# Varying an antibody against a DUF6891 domain-containing protein

The site on this DUF6891 domain-containing protein posed a problem of mixed chemistry: its helices and loops placed charged groups, mostly acidic, among aromatic and aliphatic side chains. An antibody covering such a surface has to compensate for the water it strips from polar groups while also fitting the shape beneath.

The target sequence was: MVRSGFYSRDRLLEIFTEEMYAPDELDPAEVSAELDAQFTQYEEEKQSYPPTTDCDRLDAAFKMMNERGVVAIQNAGYTQSDGFEDVGESYNQHPNKESVLGYCFYHGQDLERAVNGVGLYFAFGPVDPADEQTVGIEVGNIVRDSLERNGLAVEWDGTFENRLSVPKLNWQKR

The starting antibody Fv was: VH: QVQLVQSGAEVKKPGASVKVSCKAFGYNITLSLIHWVRQAPGQGLEWVGWIFPVLFLTNYAQKFQGRVTMTRDTSISTAYMELSRLRSDDTAVYYCARAVSLLGYGYIWGQGTMVTVSS VL: DIQMTQSPSSVSASVGDRVTIACRASESVDDELNWYQQRPGKAPQLLIYAASYLASGVPSRFSGSGSGTDFTLTINSLQPEDFATYYCQQDFTQRYTFGGGTKLEIK

Computed backbone of the complex, before any changes:
Amino acid sequence: MVRSGFYSRDRLLEIFTEEMYAPDELDPAEVSAELDAQFTQYEEEKQSYPPTTDCDRLDAAFKMMNERGVVAIQNAGYTQSDGFEDVGESYNQHPNKESVLGYCFYHGQDLERAVNGVGLYFAFGPVDPADEQTVGIEVGNIVRDSLERNGLAVEWDGTFENRLSVPKLNWQKR
Amino acid sequence: QVQLVQSGAEVKKPGASVKVSCKAFGYNITLSLIHWVRQAPGQGLEWVGWIFPVLFLTNYAQKFQGRVTMTRDTSISTAYMELSRLRSDDTAVYYCARAVSLLGYGYIWGQGTMVTVSS
Amino acid sequence: DIQMTQSPSSVSASVGDRVTIACRASESVDDELNWYQQRPGKAPQLLIYAASYLASGVPSRFSGSGSGTDFTLTINSLQPEDFATYYCQQDFTQRYTFGGGTKLEIK
Repeated sequence: MVRSGFYSRDRLLEIFTEEMYAPDELDPAEVSAELDAQFTQYEEEKQSYPPTTDCDRLDAAFKMMNERGVVAIQNAGYTQSDGFEDVGESYNQHPNKESVLGYCFYHGQDLERAVNGVGLYFAFGPVDPADEQTVGIEVGNIVRDSLERNGLAVEWDGTFENRLSVPKLNWQKR
Repeated sequence: QVQLVQSGAEVKKPGASVKVSCKAFGYNITLSLIHWVRQAPGQGLEWVGWIFPVLFLTNYAQKFQGRVTMTRDTSISTAYMELSRLRSDDTAVYYCARAVSLLGYGYIWGQGTMVTVSS
Repeated sequence: DIQMTQSPSSVSASVGDRVTIACRASESVDDELNWYQQRPGKAPQLLIYAASYLASGVPSRFSGSGSGTDFTLTINSLQPEDFATYYCQQDFTQRYTFGGGTKLEIK
């Protein structure tokens, strides 16, 4: 989606013309023109964004999570399965694996809901599965605290079994 | 080219255990979430669980808690599912599957392993 | 675990017909609901993801709708290759679940 801020015009053109449809189903010139119109509108919408957006608050929160030993990734894959794979790759490349307590991510389906104004869900957990009810809850606490300190309202029941959310999030990504 | 190749069919008696393997070709499973799904003859699909090898994380359907164990050997790019205390209603084809990373492409499935539990 | 209930369990239809299949979740899965097609002897194939988006290569005669607990798969103008079994599946929680399936048979 254009308004998510995660995809370039050329990447979306590739997705629509090479991946989603048979080569002869869509006229590439028509797709290109529609993408240009959508990106023009998105650039106009950005002019009305406040100086600090909820996306800025989210970026700061994810930075804080990473500083506190949580491998935290935004837009990690599209599904939950994909999101775990992105976290695993980041963990495998981490320069100091011993400092990593756990992970946090939201995936592309979560992103689509957030762009459409229905809130954002987060997955989290420990890197050692034996510690789910101890370190896993501590990771959840770090995630909640990082979001709240950066001005986002969190809903979470405090258990490892349930995802954490920011139900009121206005998606405005520059 | 990515493929998942499973071990061959098994015939077991009630009360025994079975261990099905799923070997990945074309990539290493270390960073892959591997799902296991079964289908009894003439019946629907049933999710058994998943394993995430790099962190050795597992999650099992409630129905299988205490009877299923998922493991891996990343040096040979292989995942395993072991089901114990077998019953006749565990007779099914057992599939491993991995999500394709490209949007909208679904899963890569193993060919399936028939497990027959009979007295 | 979230229970997924499909209806009907089977349907008999002719080429060119329109068919609607329902899926109900015991708890909200928001829009994280997928539809799979399985032909006899084959692995399941993704048709619809995120309740309403067509998977790659899926014809436009397939459509999905719904959110929360109630979802629908619609096939417009059935073709011979559409006679298969259809499953809904949620991936909102870490413990995934499938519906019981709907077998679509030729009349």

All structures and binding effects here came from building and evaluating computer models, and none was measured. Residues were numbered sequentially along each chain. Each step mutated the incumbent, the best design so far, and was compared with it.

## Step 1: light D91W

Light Asp91, in CDR-L3, became tryptophan. The starting antibody could not be placed reliably on the target, so the aspartate's partners were unknown. The variant was expected to be a weaker binder and was dropped. Its placement was also uncertain, leaving no contacts to explain the result.

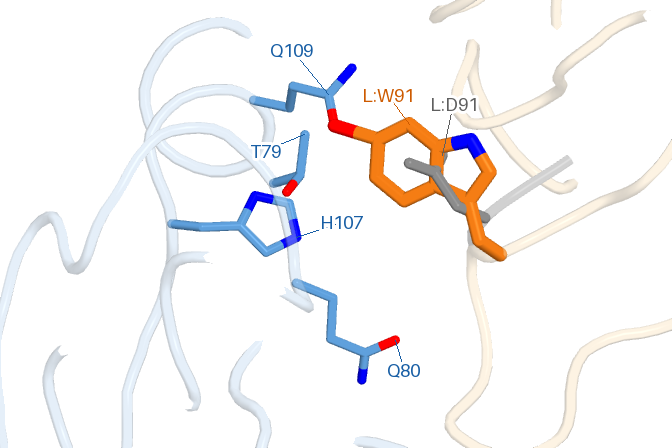
Light D91W is shown with the old side chain in gray, the new one in orange, and target Thr79, Gln80, His107 and Gln109 in blue. Throughout, dashed lines are the polar contacts of just the one model drawn; the text goes by what most predictions agree on, which may be fewer bonds.

## Step 2: light D31L, E32R and Y53R

Light Asp31 and Glu32 in CDR-L1 became leucine and arginine, and light Tyr53 in CDR-L2 became arginine. None had established contacts. The prediction was for a weaker binder, so the start remained the incumbent. Net charge had become much more positive, but without a dependable complex no cause could be assigned.

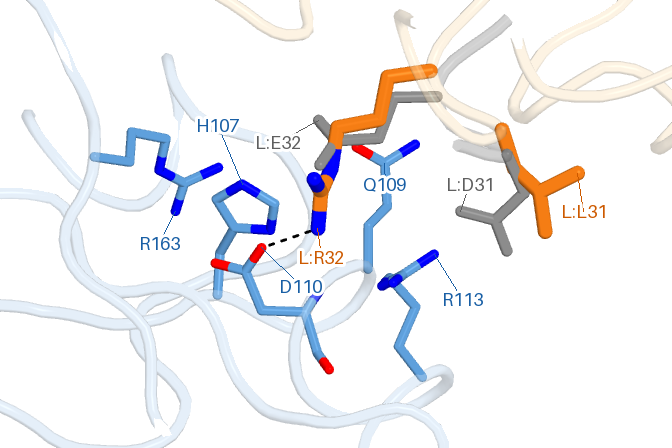
Light E32R and D31L appear with target His107, Gln109, Asp110, Arg113 and Arg163.

## Step 3: heavy L31D, light Y53F and light T93E

Acids replaced heavy Leu31 in CDR-H1 and light Thr93 in CDR-L3, while light Tyr53 lost its hydroxyl. Their original partners were likewise unknown. Expected to be a weaker binder, this variant was set aside. The acidic site may have repelled the added charges, though the models settled on no arrangement that could confirm it.

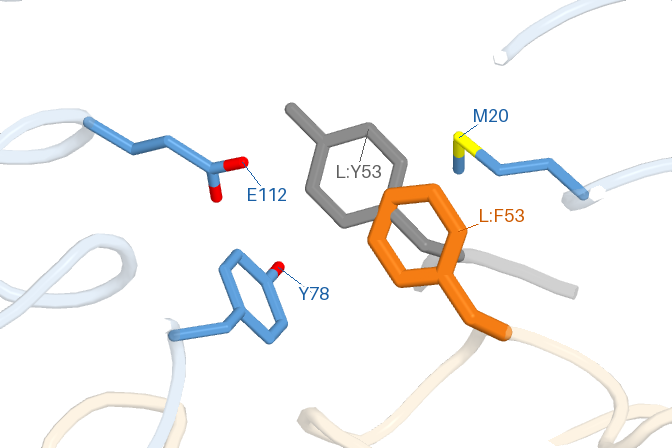
Light Y53F is drawn with target Met20, Tyr78 and Glu112.

## Step 4: light D30L

Light Asp30 in CDR-L1, also without defined partners, became leucine. This design was expected to be a far stronger binder and became the incumbent. The antibody now adopted a well-defined position, with the leucine against target Arg113 and Tyr121. A nonpolar side chain probably suited the tyrosine ring and the arginine's hydrocarbon stem better than a carboxylate did.

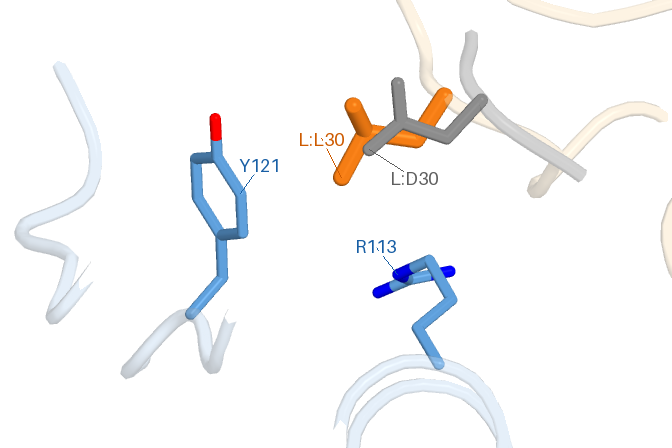
Light D30L is shown with target Arg113 and Tyr121.

## Step 5: light Y96Q

Glutamine replaced light Tyr96, a CDR-L3 residue that hydrogen-bonded to target Ser81. A weaker binder was predicted, and the tyrosine stayed. Glutamine only grazed the serine, and several heavy-chain contacts shifted. Although it can form hydrogen bonds, it probably lacked the reach needed here.

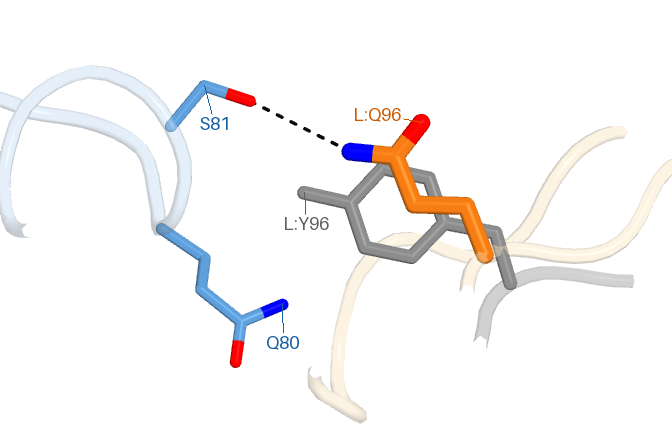
Light Y96Q appears with target Gln80 and Ser81.

## Step 6: light Y49F

Light Tyr49, a framework residue resting against target Tyr78, became phenylalanine. Expected binding was about the same, and the incumbent stood. The new ring kept that contact and also met target Met20, suggesting that the hydroxyl contributed little.

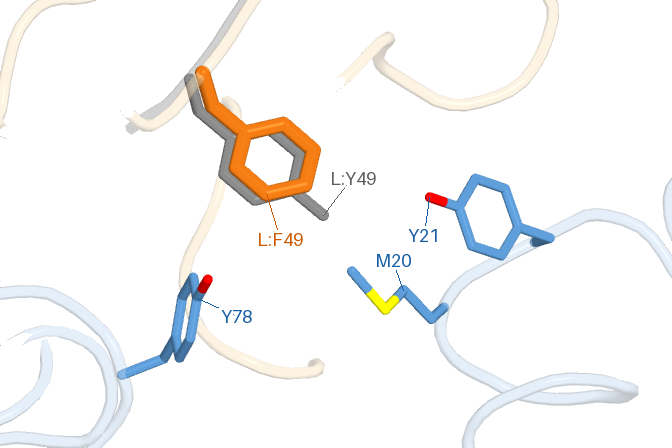
Light Y49F is drawn with target Met20, Tyr21 and Tyr78.

## Step 7: heavy L57R

Heavy Leu57 in CDR-H2 lay against target Val127, Asp128 and Pro129 before its mutation to arginine. The result was expected to be a weaker binder and was discarded. Arginine retained only the proline contact and formed no salt bridge with the aspartate. This target loop apparently suited a compact hydrophobic neighbor despite its charge.

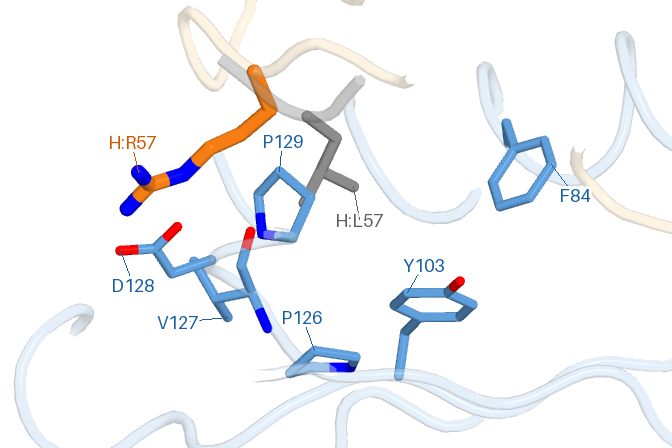
Heavy L57R is shown with target residues including Phe84, Val127, Asp128 and Pro129.

## Step 8: heavy F56G

Heavy Phe56 in CDR-H2, which only brushed target Pro129, became glycine. The models pointed to a stronger binder, and the mutation was carried forward. Contact with the proline remained marginal, so it did not explain the gain. Glycine may have eased the loop's conformation.

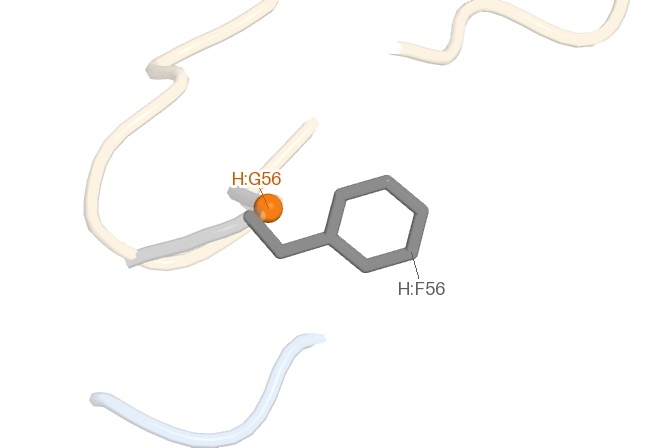
Heavy F56G appears with no target residue close enough to be drawn.

## Step 9: heavy S32R, heavy Y105L and light L30I

Heavy Ser32 in CDR-H1, scarcely touching target Glu85, became arginine, and heavy Tyr105 in CDR-H3, against target Tyr78, became leucine. Isoleucine replaced light Leu30 beside target Arg113 and Tyr121. Together they were expected to make a weaker binder, and none was kept.

The arginine formed a salt bridge with target Glu85, and the other mutated positions kept their partners. However, heavy Leu33 and Phe52 lost contact with target Phe84. That loss may have outweighed the bridge, though no mutation could be blamed individually.

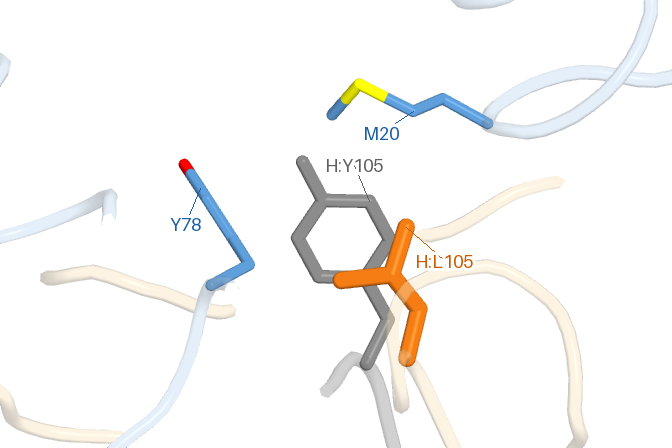
Heavy Y105L is drawn with target Met20 and Tyr78.

## Step 10: heavy L55I

Heavy Leu55 in CDR-H2, which contacted target Tyr91 and Val127, became isoleucine. The variant was predicted to be a weaker binder, so leucine remained. Isoleucine exchanged target Val127 for Gly88, while heavy Phe52 lost its contact with target Phe84. Branching nearer the backbone may have disturbed the surrounding fit.

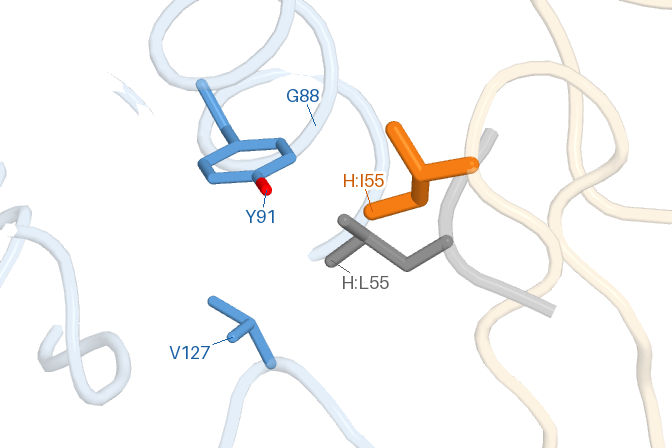
Heavy L55I is shown with target Gly88, Tyr91 and Val127.

## Step 11: light Y49R

Light Tyr49, still against target Tyr78, became arginine. An equally strong binder, roughly, was expected, and the incumbent stayed. Arginine kept the packing and added a hydrogen bond to the same residue, but light Glu32 lost its bond to target His107. The two changes may have canceled.

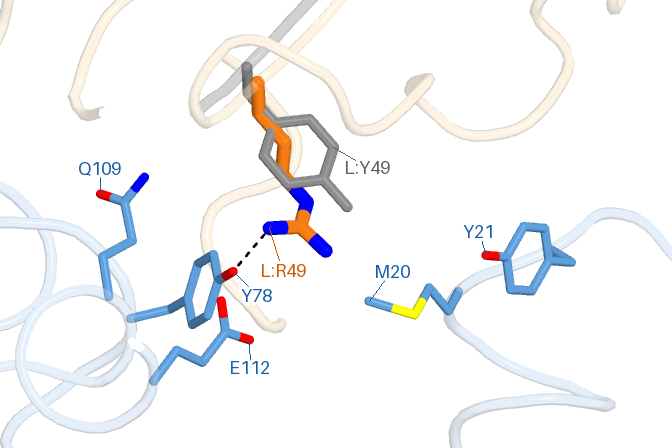
Light Y49R appears with target Met20, Tyr21, Tyr78, Gln109 and Glu112.

## Step 12: heavy S101R

Heavy Ser101 in CDR-H3, which hardly reached target Asp82, became arginine. Expected to be a stronger binder, this design took over as the incumbent. Arginine formed salt bridges with target Asp82, Glu85 and Asp86 and hydrogen-bonded to the Asp82 backbone. Its length and charge probably matched this acidic cluster well enough to offset hydrogen bonds lost elsewhere.

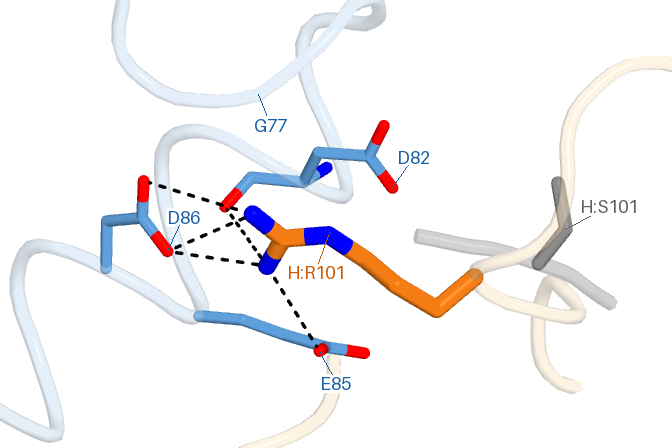
Heavy S101R is drawn with target Gly77, Asp82, Glu85 and Asp86.

## Step 13: heavy F52L, light D31N and light Y53R

Heavy Phe52 in CDR-H2, against target Phe84 and Gly88, became leucine. Light Asp31, salt-bridged to target Arg113, became asparagine, and light Tyr53, skimming target Tyr78 and Glu112, became arginine. The combination was expected to be a stronger binder, and all three mutations were kept.

Leucine preserved the packing, asparagine hydrogen-bonded to target Arg113, and arginine gained a hydrogen bond to target Tyr78 and a salt bridge with Glu112. That bridge plausibly helped, but light Y53R was never tested alone and had also been part of the unfavorable combination in step 2.

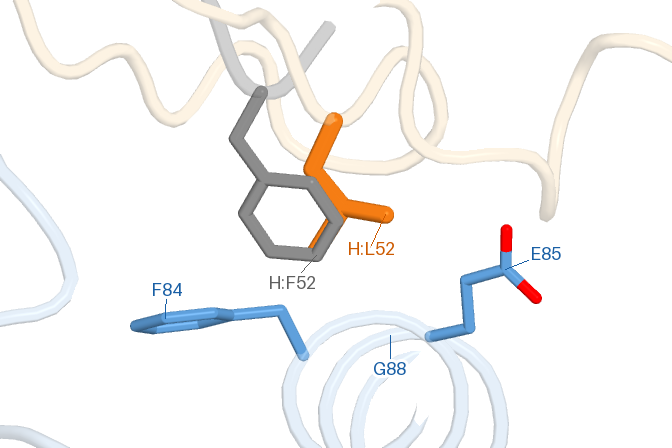
Heavy F52L is shown with target Phe84, Glu85 and Gly88.

## Step 14: heavy L52F, heavy V54T and light R53W

Heavy Leu52, on target Phe84 and Gly88, returned to phenylalanine, and its CDR-H2 neighbor Val54, on target Gly88 and Asn92, became threonine. Tryptophan replaced light Arg53, the partner of target Tyr78 and Glu112. A weaker binder was expected, and the incumbent was retained.

Phenylalanine kept the same partners, but threonine lost target Asn92 and tryptophan made only glancing contacts. Heavy Arg101 also lost its bridge to target Asp82. Poorer charge pairing was a plausible cause, although the mutations' effects could not be separated.

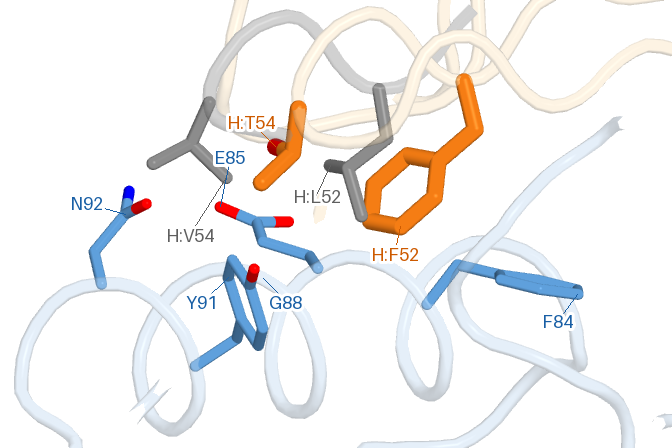
Heavy L52F and V54T appear with target Phe84, Glu85, Gly88, Tyr91 and Asn92.

## Step 15: heavy R98N

Heavy Arg98 in CDR-H3, in faint contact with target Glu85, became asparagine. Predicted binding hardly moved, so the mutation was not adopted. Asparagine hydrogen-bonded to the glutamate, perhaps merely replacing a bond otherwise made with water.

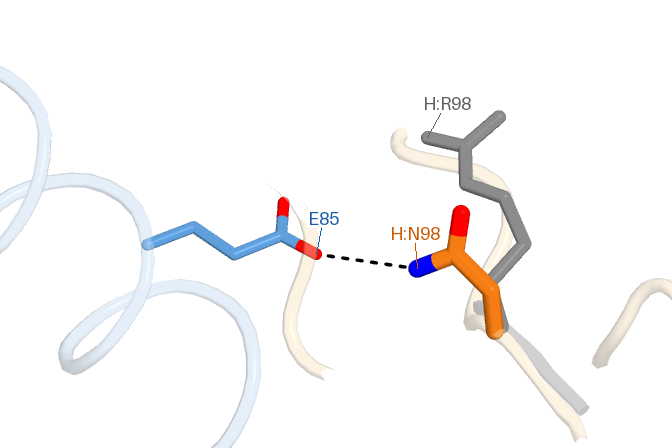
Heavy R98N is drawn with target Glu85.

## Step 16: heavy L55W, T58W and R101K

In CDR-H2, tryptophans replaced heavy Leu55, against target Tyr91, and heavy Thr58, just reaching target Pro129. Lysine replaced heavy Arg101 at the acidic cluster. The variant was expected to be a comparable binder and did not displace the incumbent.

Heavy Trp55 spread across target Val87, Tyr91, Tyr103 and Val127, and heavy Trp58 met target Pro129 and Ala130. Lysine, however, bridged only to target Glu85, and heavy Leu52 lost its packing. Gains and losses may have balanced.

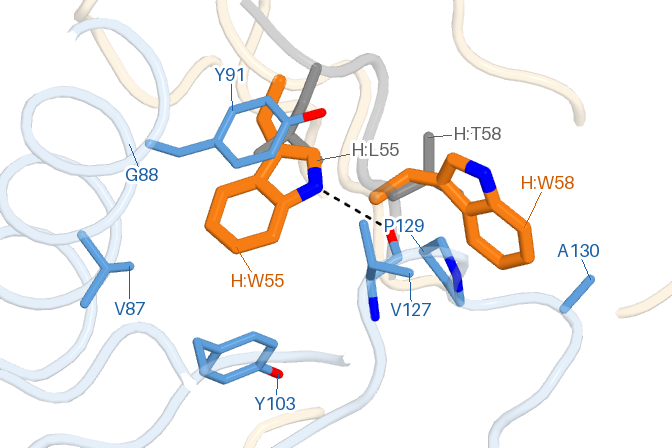
Heavy L55W and T58W are shown with target residues including Tyr91, Tyr103, Val127 and Pro129.

## The final design and what the predictions favored

The best design came from step 13 and carried heavy F52L, F56G and S101R with light D30L, D31N and Y53R. It was expected to be a far stronger binder than the start, and its interface was modeled with confidence.

Its sequence was: VH: QVQLVQSGAEVKKPGASVKVSCKAFGYNITLSLIHWVRQAPGQGLEWVGWILPVLGLTNYAQKFQGRVTMTRDTSISTAYMELSRLRSDDTAVYYCARAVRLLGYGYIWGQGTMVTVSS VL: DIQMTQSPSSVSASVGDRVTIACRASESVLNELNWYQQRPGKAPQLLIYAASRLASGVPSRFSGSGSGTDFTLTINSLQPEDFATYYCQQDFTQRYTFGGGTKLEIK

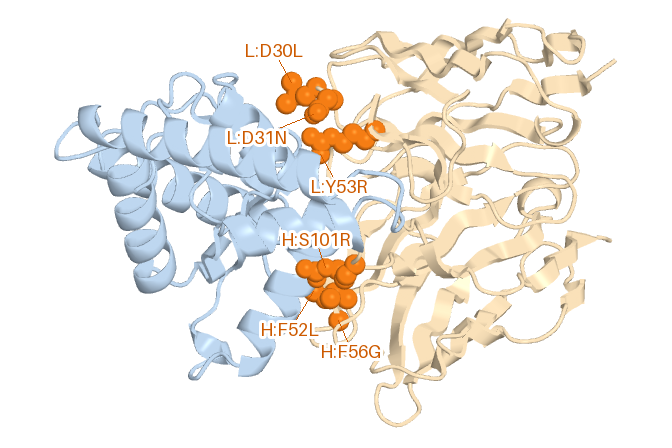
The whole final complex is shown with the target in pale blue, the antibody in pale orange, and side chains that differ from the start as orange spheres.

The predictions favored nonpolar side chains in two regions. Light Leu30, which brought the largest predicted gain, covered target Arg113 and Tyr121. Heavy Leu52, Val54, Leu55 and Leu57 covered the surface around target Phe84, Gly88, Tyr91 and Val127, with glycine preferred to phenylalanine at heavy position 56.

At polar contacts, the predictions favored sufficient reach: arginine at heavy 101 for target Asp82, Glu85 and Asp86, and tyrosine at light 96 for target Ser81. Light Arg53 facing target Glu112 and light Asn31 facing target Arg113 were supported only as a group with heavy Leu52. Light Glu32 supplied salt bridges to target Arg113 and Arg163, while light 49 and heavy 98 tolerated the replacements tried.

The models argued against aspartate at light 30, tryptophan at light 91, glutamine at light 96, isoleucine at heavy 55 and arginine at heavy 57. A charged target residue nearby did not by itself call for the opposite charge: beside both target Arg113 and Asp128, the predictions preferred leucine, at light 30 and heavy 57 respectively.